Reshaping a minibinder against a glutaredoxin family protein

The target was a glutaredoxin family protein from Actinomycetes.

Target sequence: MSEKTITMYGAEWCGDCRRTKKQLTELGVDFDYIDLVVEPEKADEAKEISGRTNIPVVVYPDGSHQVEPTNPEVLAKLKYLSFV

Starting binder sequence: GRRRRSESEDSKYFLTLIMTLRYEYGLSNDEIREILQNEEELEYIMNNYDDPEEAAAEAVRMVRERRAQ

Structure prediction before any mutation:
């Protein structure tokens, strides 16, 4: 079993970040949340992964990512990867 | 918020601010966290400086002046 297969970079002041975090939580998907206010050193990782300077960034275990995704986009990815 | 920036623009501003503090001014992670976790100070800086590089310079002055006290 894999405990940590999805990683999300965000910040609590960010409404889009809170929305996506809520979606993953309500779907029962395990994920690691990295709050860039608490771990600002991780901002480099978020930027390197996405090639952009925006949050949220969601990283999946197959190495793919999404930047500022909508709820339907996240759901489609989760279904494609068999998380839901 | 409303007016100056969209949520997407705010997220870009935020990350640019962090990068500037770290790479241009050499702040430690503890110093950066102090700036980011002080909600009143962060809100003031983001609302009064459209350019995150200028915001970083002001944040550095505020932190350094407190420590020079």
């Amino acid at each position: 079993m894999s405990e940590k297969t999805i990683t999300m970079y965000g910040a609590e002041w960010c409404g889009d970040c809170r929305r996506t975090k809520k979606q993953l939580t309500e779907l029962g998907v395990d994920f690691d949340y990295i709050d860039l206010v608490v771990e600002p050193e991780k901002a480099d990782e978020a930027k390197e992964i996405s090639g952009r300077t925006n949050i949220p960034v969601v990283v999946y275990p197959d190495g793919s990512h999404q930047v500022e995704p909508t709820n339907p986009e996240v759901l489609a990815k989760l279904k494609y990867l068999s998380f839901v | 918020g409303r007016r100056r920036r969209s949520e997407s623009e705010d997220s870009k501003y935020f990350l640019t601010l962090i990068m500037t503090l770290r790479y241009e001014y050499g702040l430690s992670n503890d110093e950066i966290r102090e700036i980011l976790q002080n909600e009143e100070e962060l809100e003031y800086i983001m609302n009064n400086y459209d350019d995150p590089e200028e915001a970083a310079a002001e944040a550095v002055r505020m932190v350094r002046e407190r420590r020079a006290q």

All structures and binding effects described here were computed, not measured.

1. The first mutant was S8E+S11D+L15F+E43R. In the starting binder, S8 hydrogen-bonded to target N54 and E68, S11 to target N54 and the I55 backbone, and L15 lay against target T53, N54 and I55; E43 had no steady contact. Predicted binding was far weaker, and the start remained the current lead. F15 reached more of the target, but the serine hydrogen bonds vanished, leaving E8 near target E68 and D11 near target D16 and E68. Trading hydrogen bonds for charge repulsion probably hurt, though no swap was isolated.

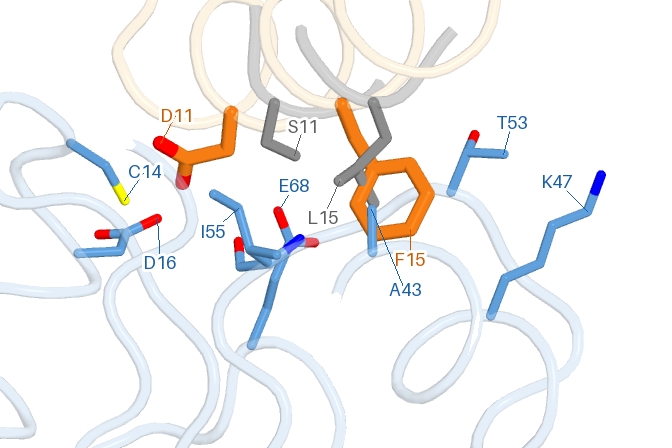
L15F and S11D (old side chains gray, new orange), with target residues including D16, I55 and E68 in blue. These views use one predicted model apiece and draw its polar contacts as dashes; a bond that most other predictions lack is treated as absent in the text.

2. S11M+K12R+F14A+L15H revisited binder positions 11 and 15. It also replaced K12, which grazed target T53 and N54, and F14, which nestled among target A11, W13, L36, V37 and I55. By the model, this mutant was far less likely to bind. It could not be placed reliably, so the loss of hydrophobic packing at positions 14 and 15 is only a plausible explanation.

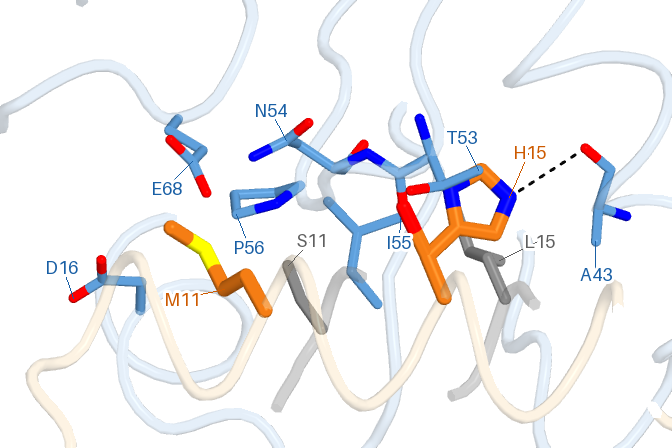
L15H and S11M, with target residues including T53, N54 and I55.

3. L15M changed only the leucine on the binder's first helix that rested against target T53, N54 and I55. Predicted binding was stronger, and this mutant became the current lead. M15 kept those partners and added target A43, suggesting that a longer, flexible chain spans this patch better. Binder E7 also gained contacts with target G15 and the D16 backbone, while S11 lost its packing against target N54.

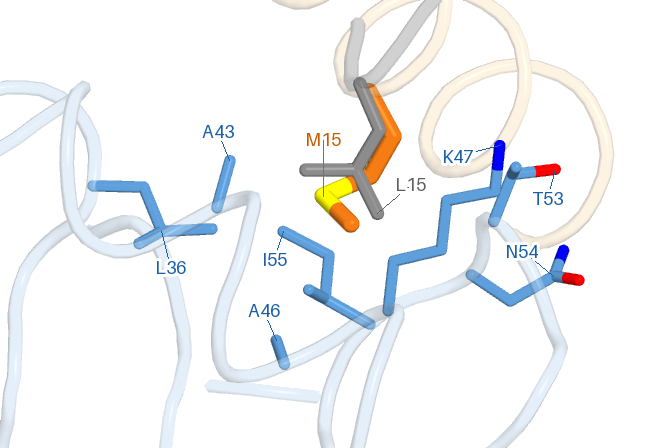
L15M beside target A43, T53, N54 and I55.

4. F14L put leucine in place of the ring that touched target A11, W13, L36, V37 and I55. The result was weaker predicted binding. L14 reached only target W13, and binder S8 and S11 each lost a hydrogen bond to target N54. Being hydrophobic was apparently not enough: the site seems to need the ring's breadth too.

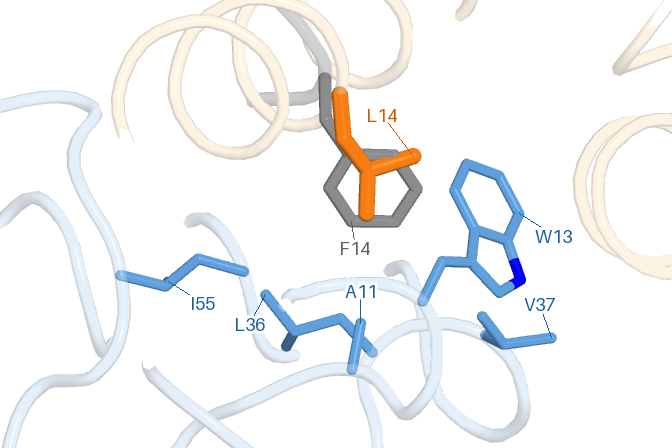
F14L with target A11, W13, L36, V37 and I55.

5. S8E+K12R+F14R+N29S altered two binder residues near target N54, the ring at position 14, and N29, which leaned on target E41. Binding became far less likely, by the model. R12 formed a salt bridge with target E68 and S29 a hydrogen bond with target E41, but E8 faced the like charge of E68, and R14 retained only target W13. The new polar contacts probably could not offset that repulsion and the vacated hydrophobic patch.

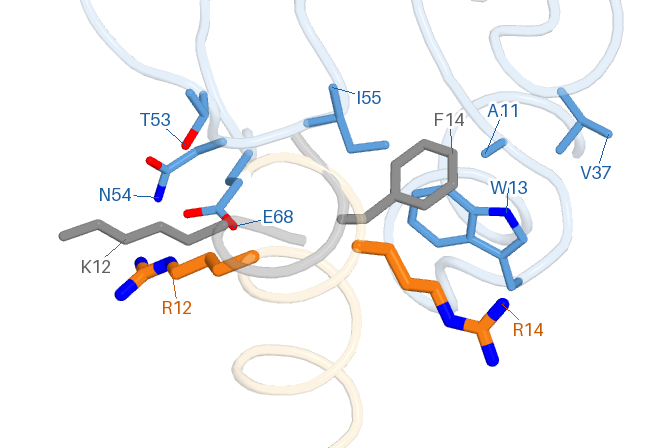
F14R and K12R, with target residues including W13, N54 and E68.

6. Next came E7P+I35V+Q37M+A59G. Binder E7 hydrogen-bonded to the backbone of target G15 and D16 but sat near D16's negative charge; Q37 touched target V37, and the other two had no steady contact. Predicted binding strengthened, and all four swaps entered the current lead. P7 only brushed target D16, while M37 still met target V37. Relief from repulsion and a greasier partner for valine may both have helped, but their effects cannot be separated.

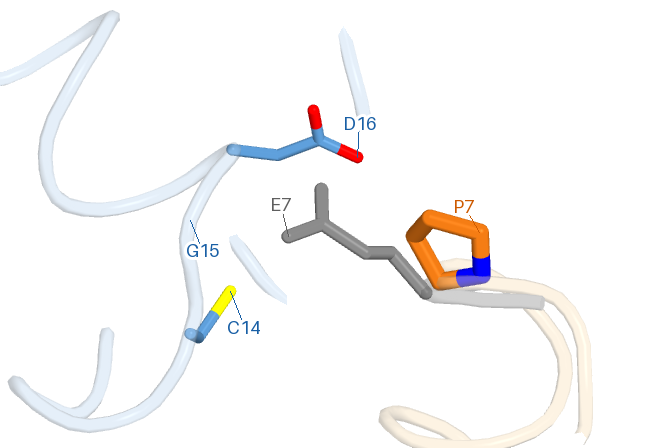
E7P near target C14, G15 and D16.

7. I18W enlarged a binder residue seated against target P40 and A43. This mutant was far less likely to bind, by the model. No dependable bound arrangement emerged, possibly because tryptophan was too bulky for a spot where the helix runs close to the target.

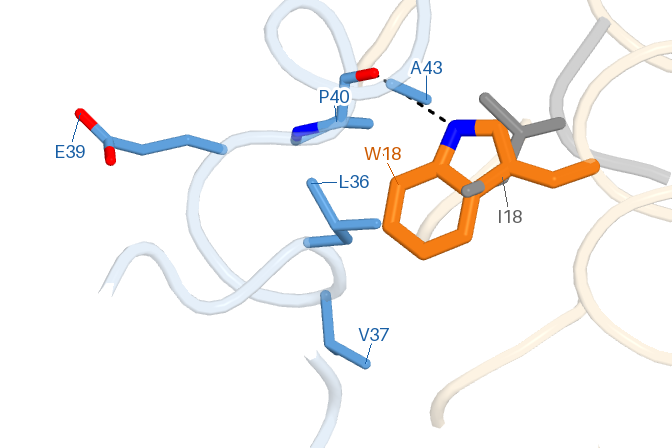
I18W, with target residues including P40 and A43.

8. M62I changed a residue on the binder's fourth helix that had no steady target contact. Predicted binding was essentially unchanged, and the swap was not kept. I62 likewise stayed off the target, consistent with its small effect. Elsewhere, binder R22 gained a salt bridge to target D44, and M15 lost contact with target N54.

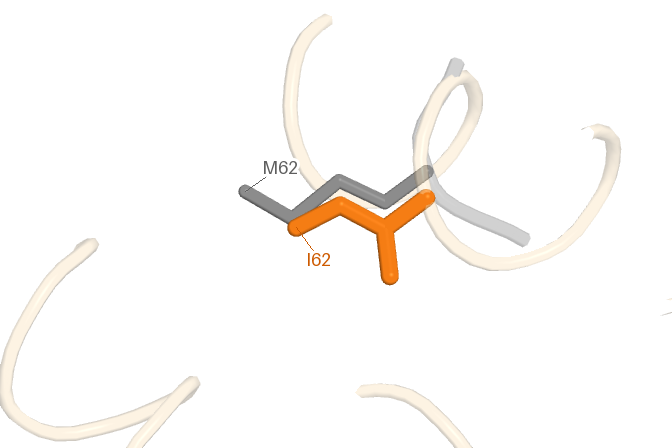
M62I, with no target residue close enough to draw.

9. In S11D+M15L+N29D+D50E, the outgoing S11 hydrogen-bonded to target N54, E68 and the I55 backbone. M15 touched target A43 and T53 through I55, N29 met target E41, and D50 had no steady partner. Predicted binding fell far below that of the current lead. The model found no trustworthy placement; acids facing an already acidic surface, together with the reversal of L15M, are likely contributors.

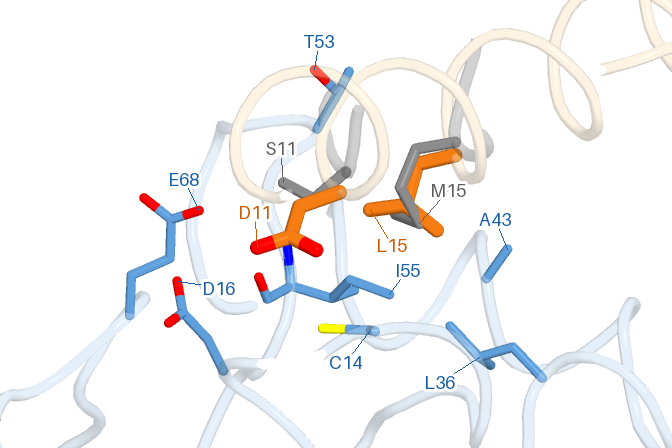
S11D and M15L, with target residues including D16, A43, I55 and E68.

10. I18M+M19L+N29I+L36M exchanged four packing residues. Binder I18 touched target P40 and A43, M19 target A43, D44 and K47, N29 target E41, and L36 target V37. The model rated binding far less likely. L19 kept its partners and I29 added target P40, but M18 traded target A43 for target L36, and M36 hardly reached target V37. Binder D10, S11 and F14 also lost contacts, hinting that modest shape changes can together unsettle a whole helix.

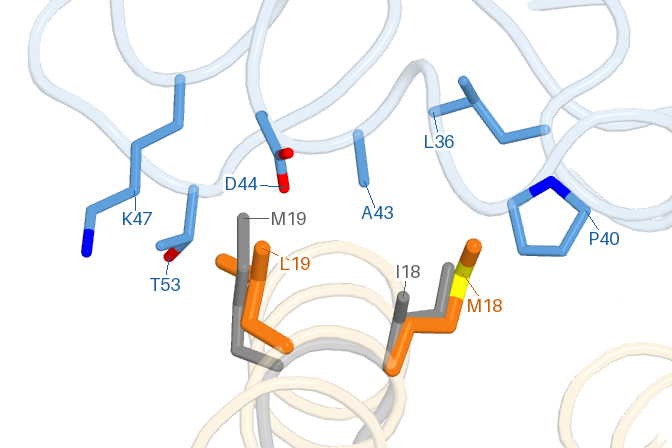
M19L and I18M, with target residues including P40, A43, D44 and K47.

11. R33E reversed a charge on the binder's second helix. The arginine formed a salt bridge with target E41, hydrogen-bonded to the V38 backbone, and lay along V38 and P40. Predicted binding was far weaker. E33 kept only the contact with target P40. Glutamate can neither pair with an acid nor donate a hydrogen bond to a backbone carbonyl, which probably explains the cost.

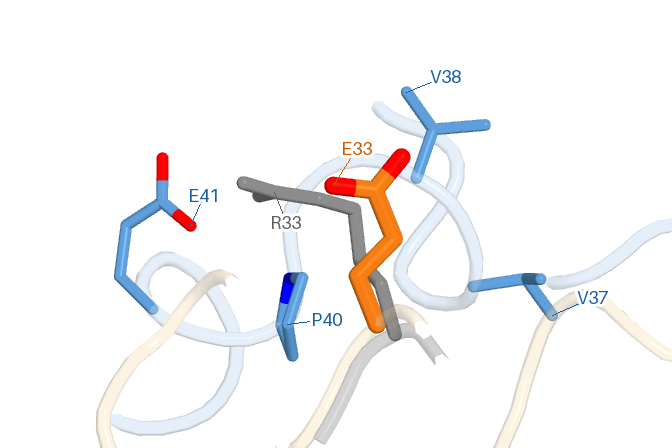
R33E beside target V37, V38, P40 and E41.

12. E43D+A55G+A57R changed residues on the binder's third and fourth helices, none in steady contact with the target. By the model, the mutant was more likely to bind, and it became the current lead. The new residues made no steady contacts either, although binder L36 now reached target P40. The contacts do not clearly explain the gain.

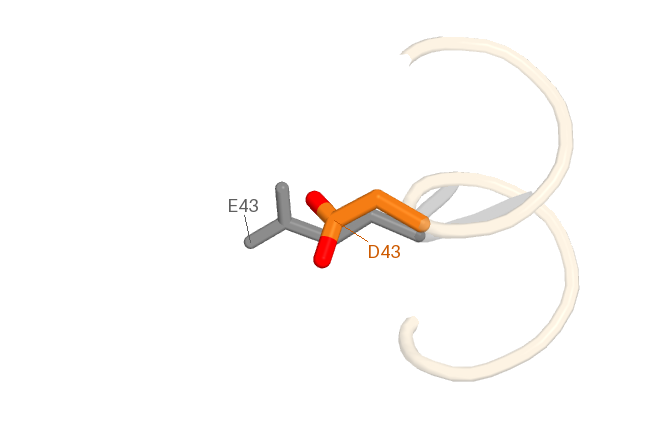
E43D, with no target residue near enough to show.

13. Y49F removed a hydroxyl from a binder loop residue with no steady target partner. Predicted binding stayed about the same, so the current lead was retained. F49 also remained off the interface, suggesting that the hydroxyl mattered little.

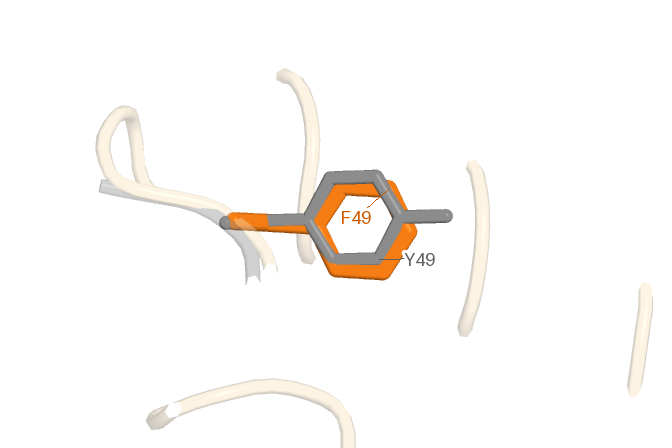
Y49F, with no target residue within drawing range.

14. M19I+R22K+Y23H+M46L centred on binder residues around target D44. M19 touched target A43, D44 and K47; R22 paired with D44 and hydrogen-bonded to the target's P40 backbone; Y23 hydrogen-bonded to D44; and M46 touched target W13. Predicted binding weakened. K22 and H23 still engaged target D44, but the backbone bond disappeared, I19 held only target K47, and L46 lost target W13. Satisfying D44 apparently could not make up for the surrounding losses.

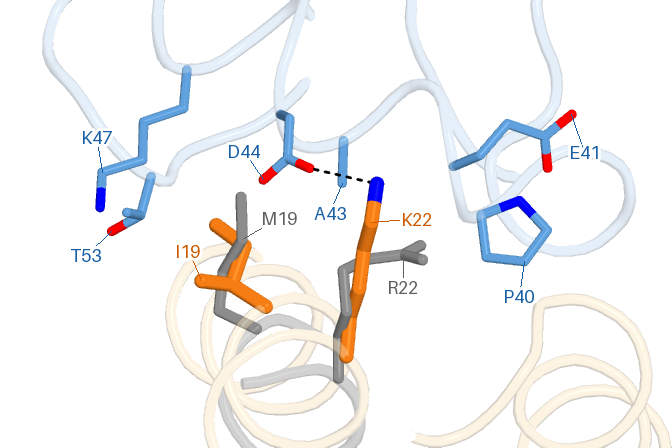
M19I and R22K, with target residues including P40, D44 and K47.

15. M19L+R22F+Y23K gave different side chains to the same three binder residues bordering target D44. This mutant was less likely to bind, by the model. K23 took over the salt bridge to target D44, L19 lost target K47, and F22 rested on target E41 without bonding to the P40 backbone. Binder R33 also lost its salt bridge to target E41, so a thinner polar network may be responsible.

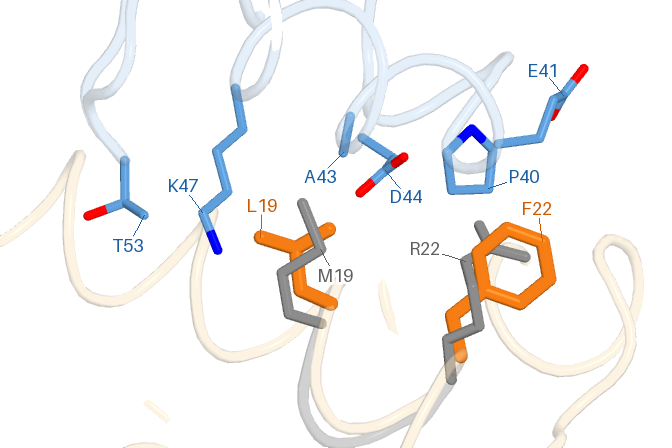
M19L and R22F, with target residues including E41, A43 and D44.

16. S11H+K12E+F14Y+R33I involved both main contact helices. Binder S11 bonded to target N54 and I55, K12 skimmed target T53 and N54, F14 filled the patch beside target W13, and R33 held target V38, P40 and E41. Predicted binding was far weaker, and no reliable complex was found. Losing R33's polar bonds or crowding the serine site could have contributed, but the swaps cannot be judged separately.

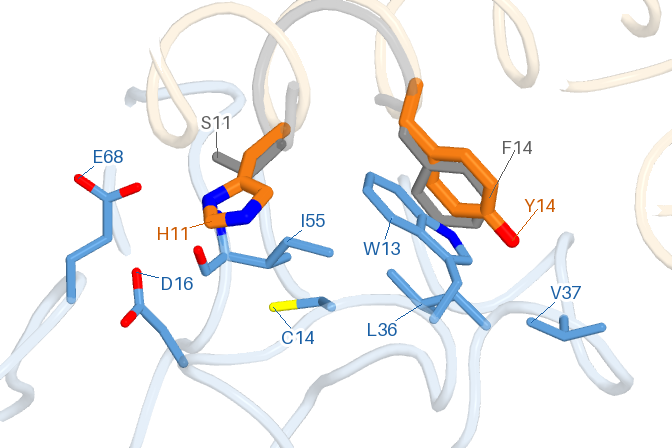
S11H and F14Y, with target residues including W13, D16 and I55.

17. L42E put an acid on the binder's third helix, where leucine only grazed target W13. The model made binding less likely. E42 grazed the same tryptophan, so the contacts offer no explanation; the charge may have disturbed the binder's own packing.

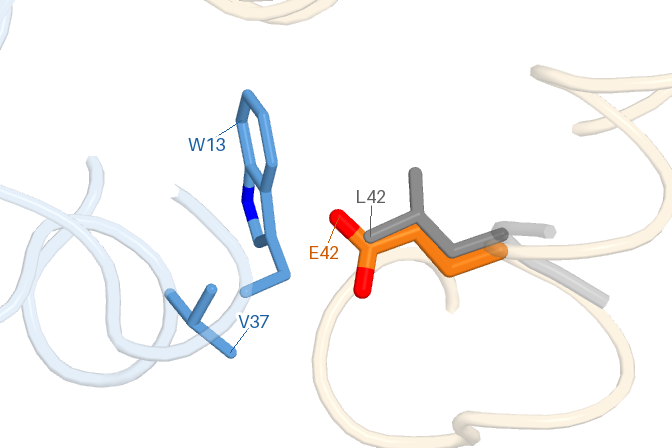
L42E near target W13 and V37.

18. F14Q placed a polar amide where the binder's ring met target A11, W13, L36, V37 and I55. Predicted binding was far weaker, with no convincing placement on the target. Together with the milder loss from F14L, this suggests that both hydrophobicity and size matter here.

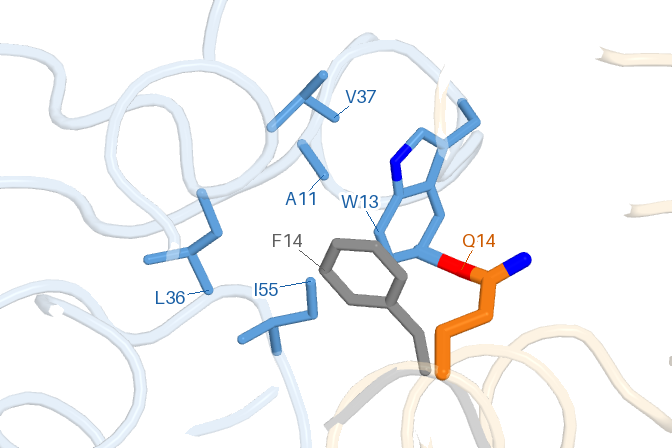
F14Q with target A11, W13, L36, V37 and I55.

The best design overall was mutant 12, which carried E7P+L15M+I35V+Q37M+E43D+A55G+A57R+A59G and had far stronger predicted binding than the start.

Final binder sequence: GRRRRSPSEDSKYFMTLIMTLRYEYGLSNDEIREVLMNEEELDYIMNNYDDPEEGAREGVRMVRERRAQ

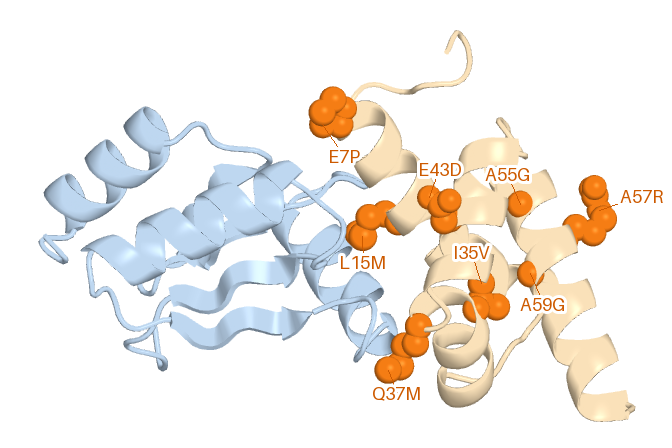
The final complex, with the target pale blue, the binder pale orange, and side chains that differ from the start as orange spheres.

Against this target, the predictions favor a hydrophobic stripe on the binder's first helix: phenylalanine at 14 for the patch between target W13 and I55, methionine at 15 to reach target A43, and moderately sized I18 and M19 alongside. They favor polar anchors around that stripe, with serines at 8 and 11 for target N54, R22 and Y23 for target D44, and R33 for target E41 and the V38 backbone. Of those anchors, only R33 was tested alone. The predictions argue against shrinking binder position 14 or making it polar, against tryptophan at 18, and against acids at 33, 42 and probably 8 and 11.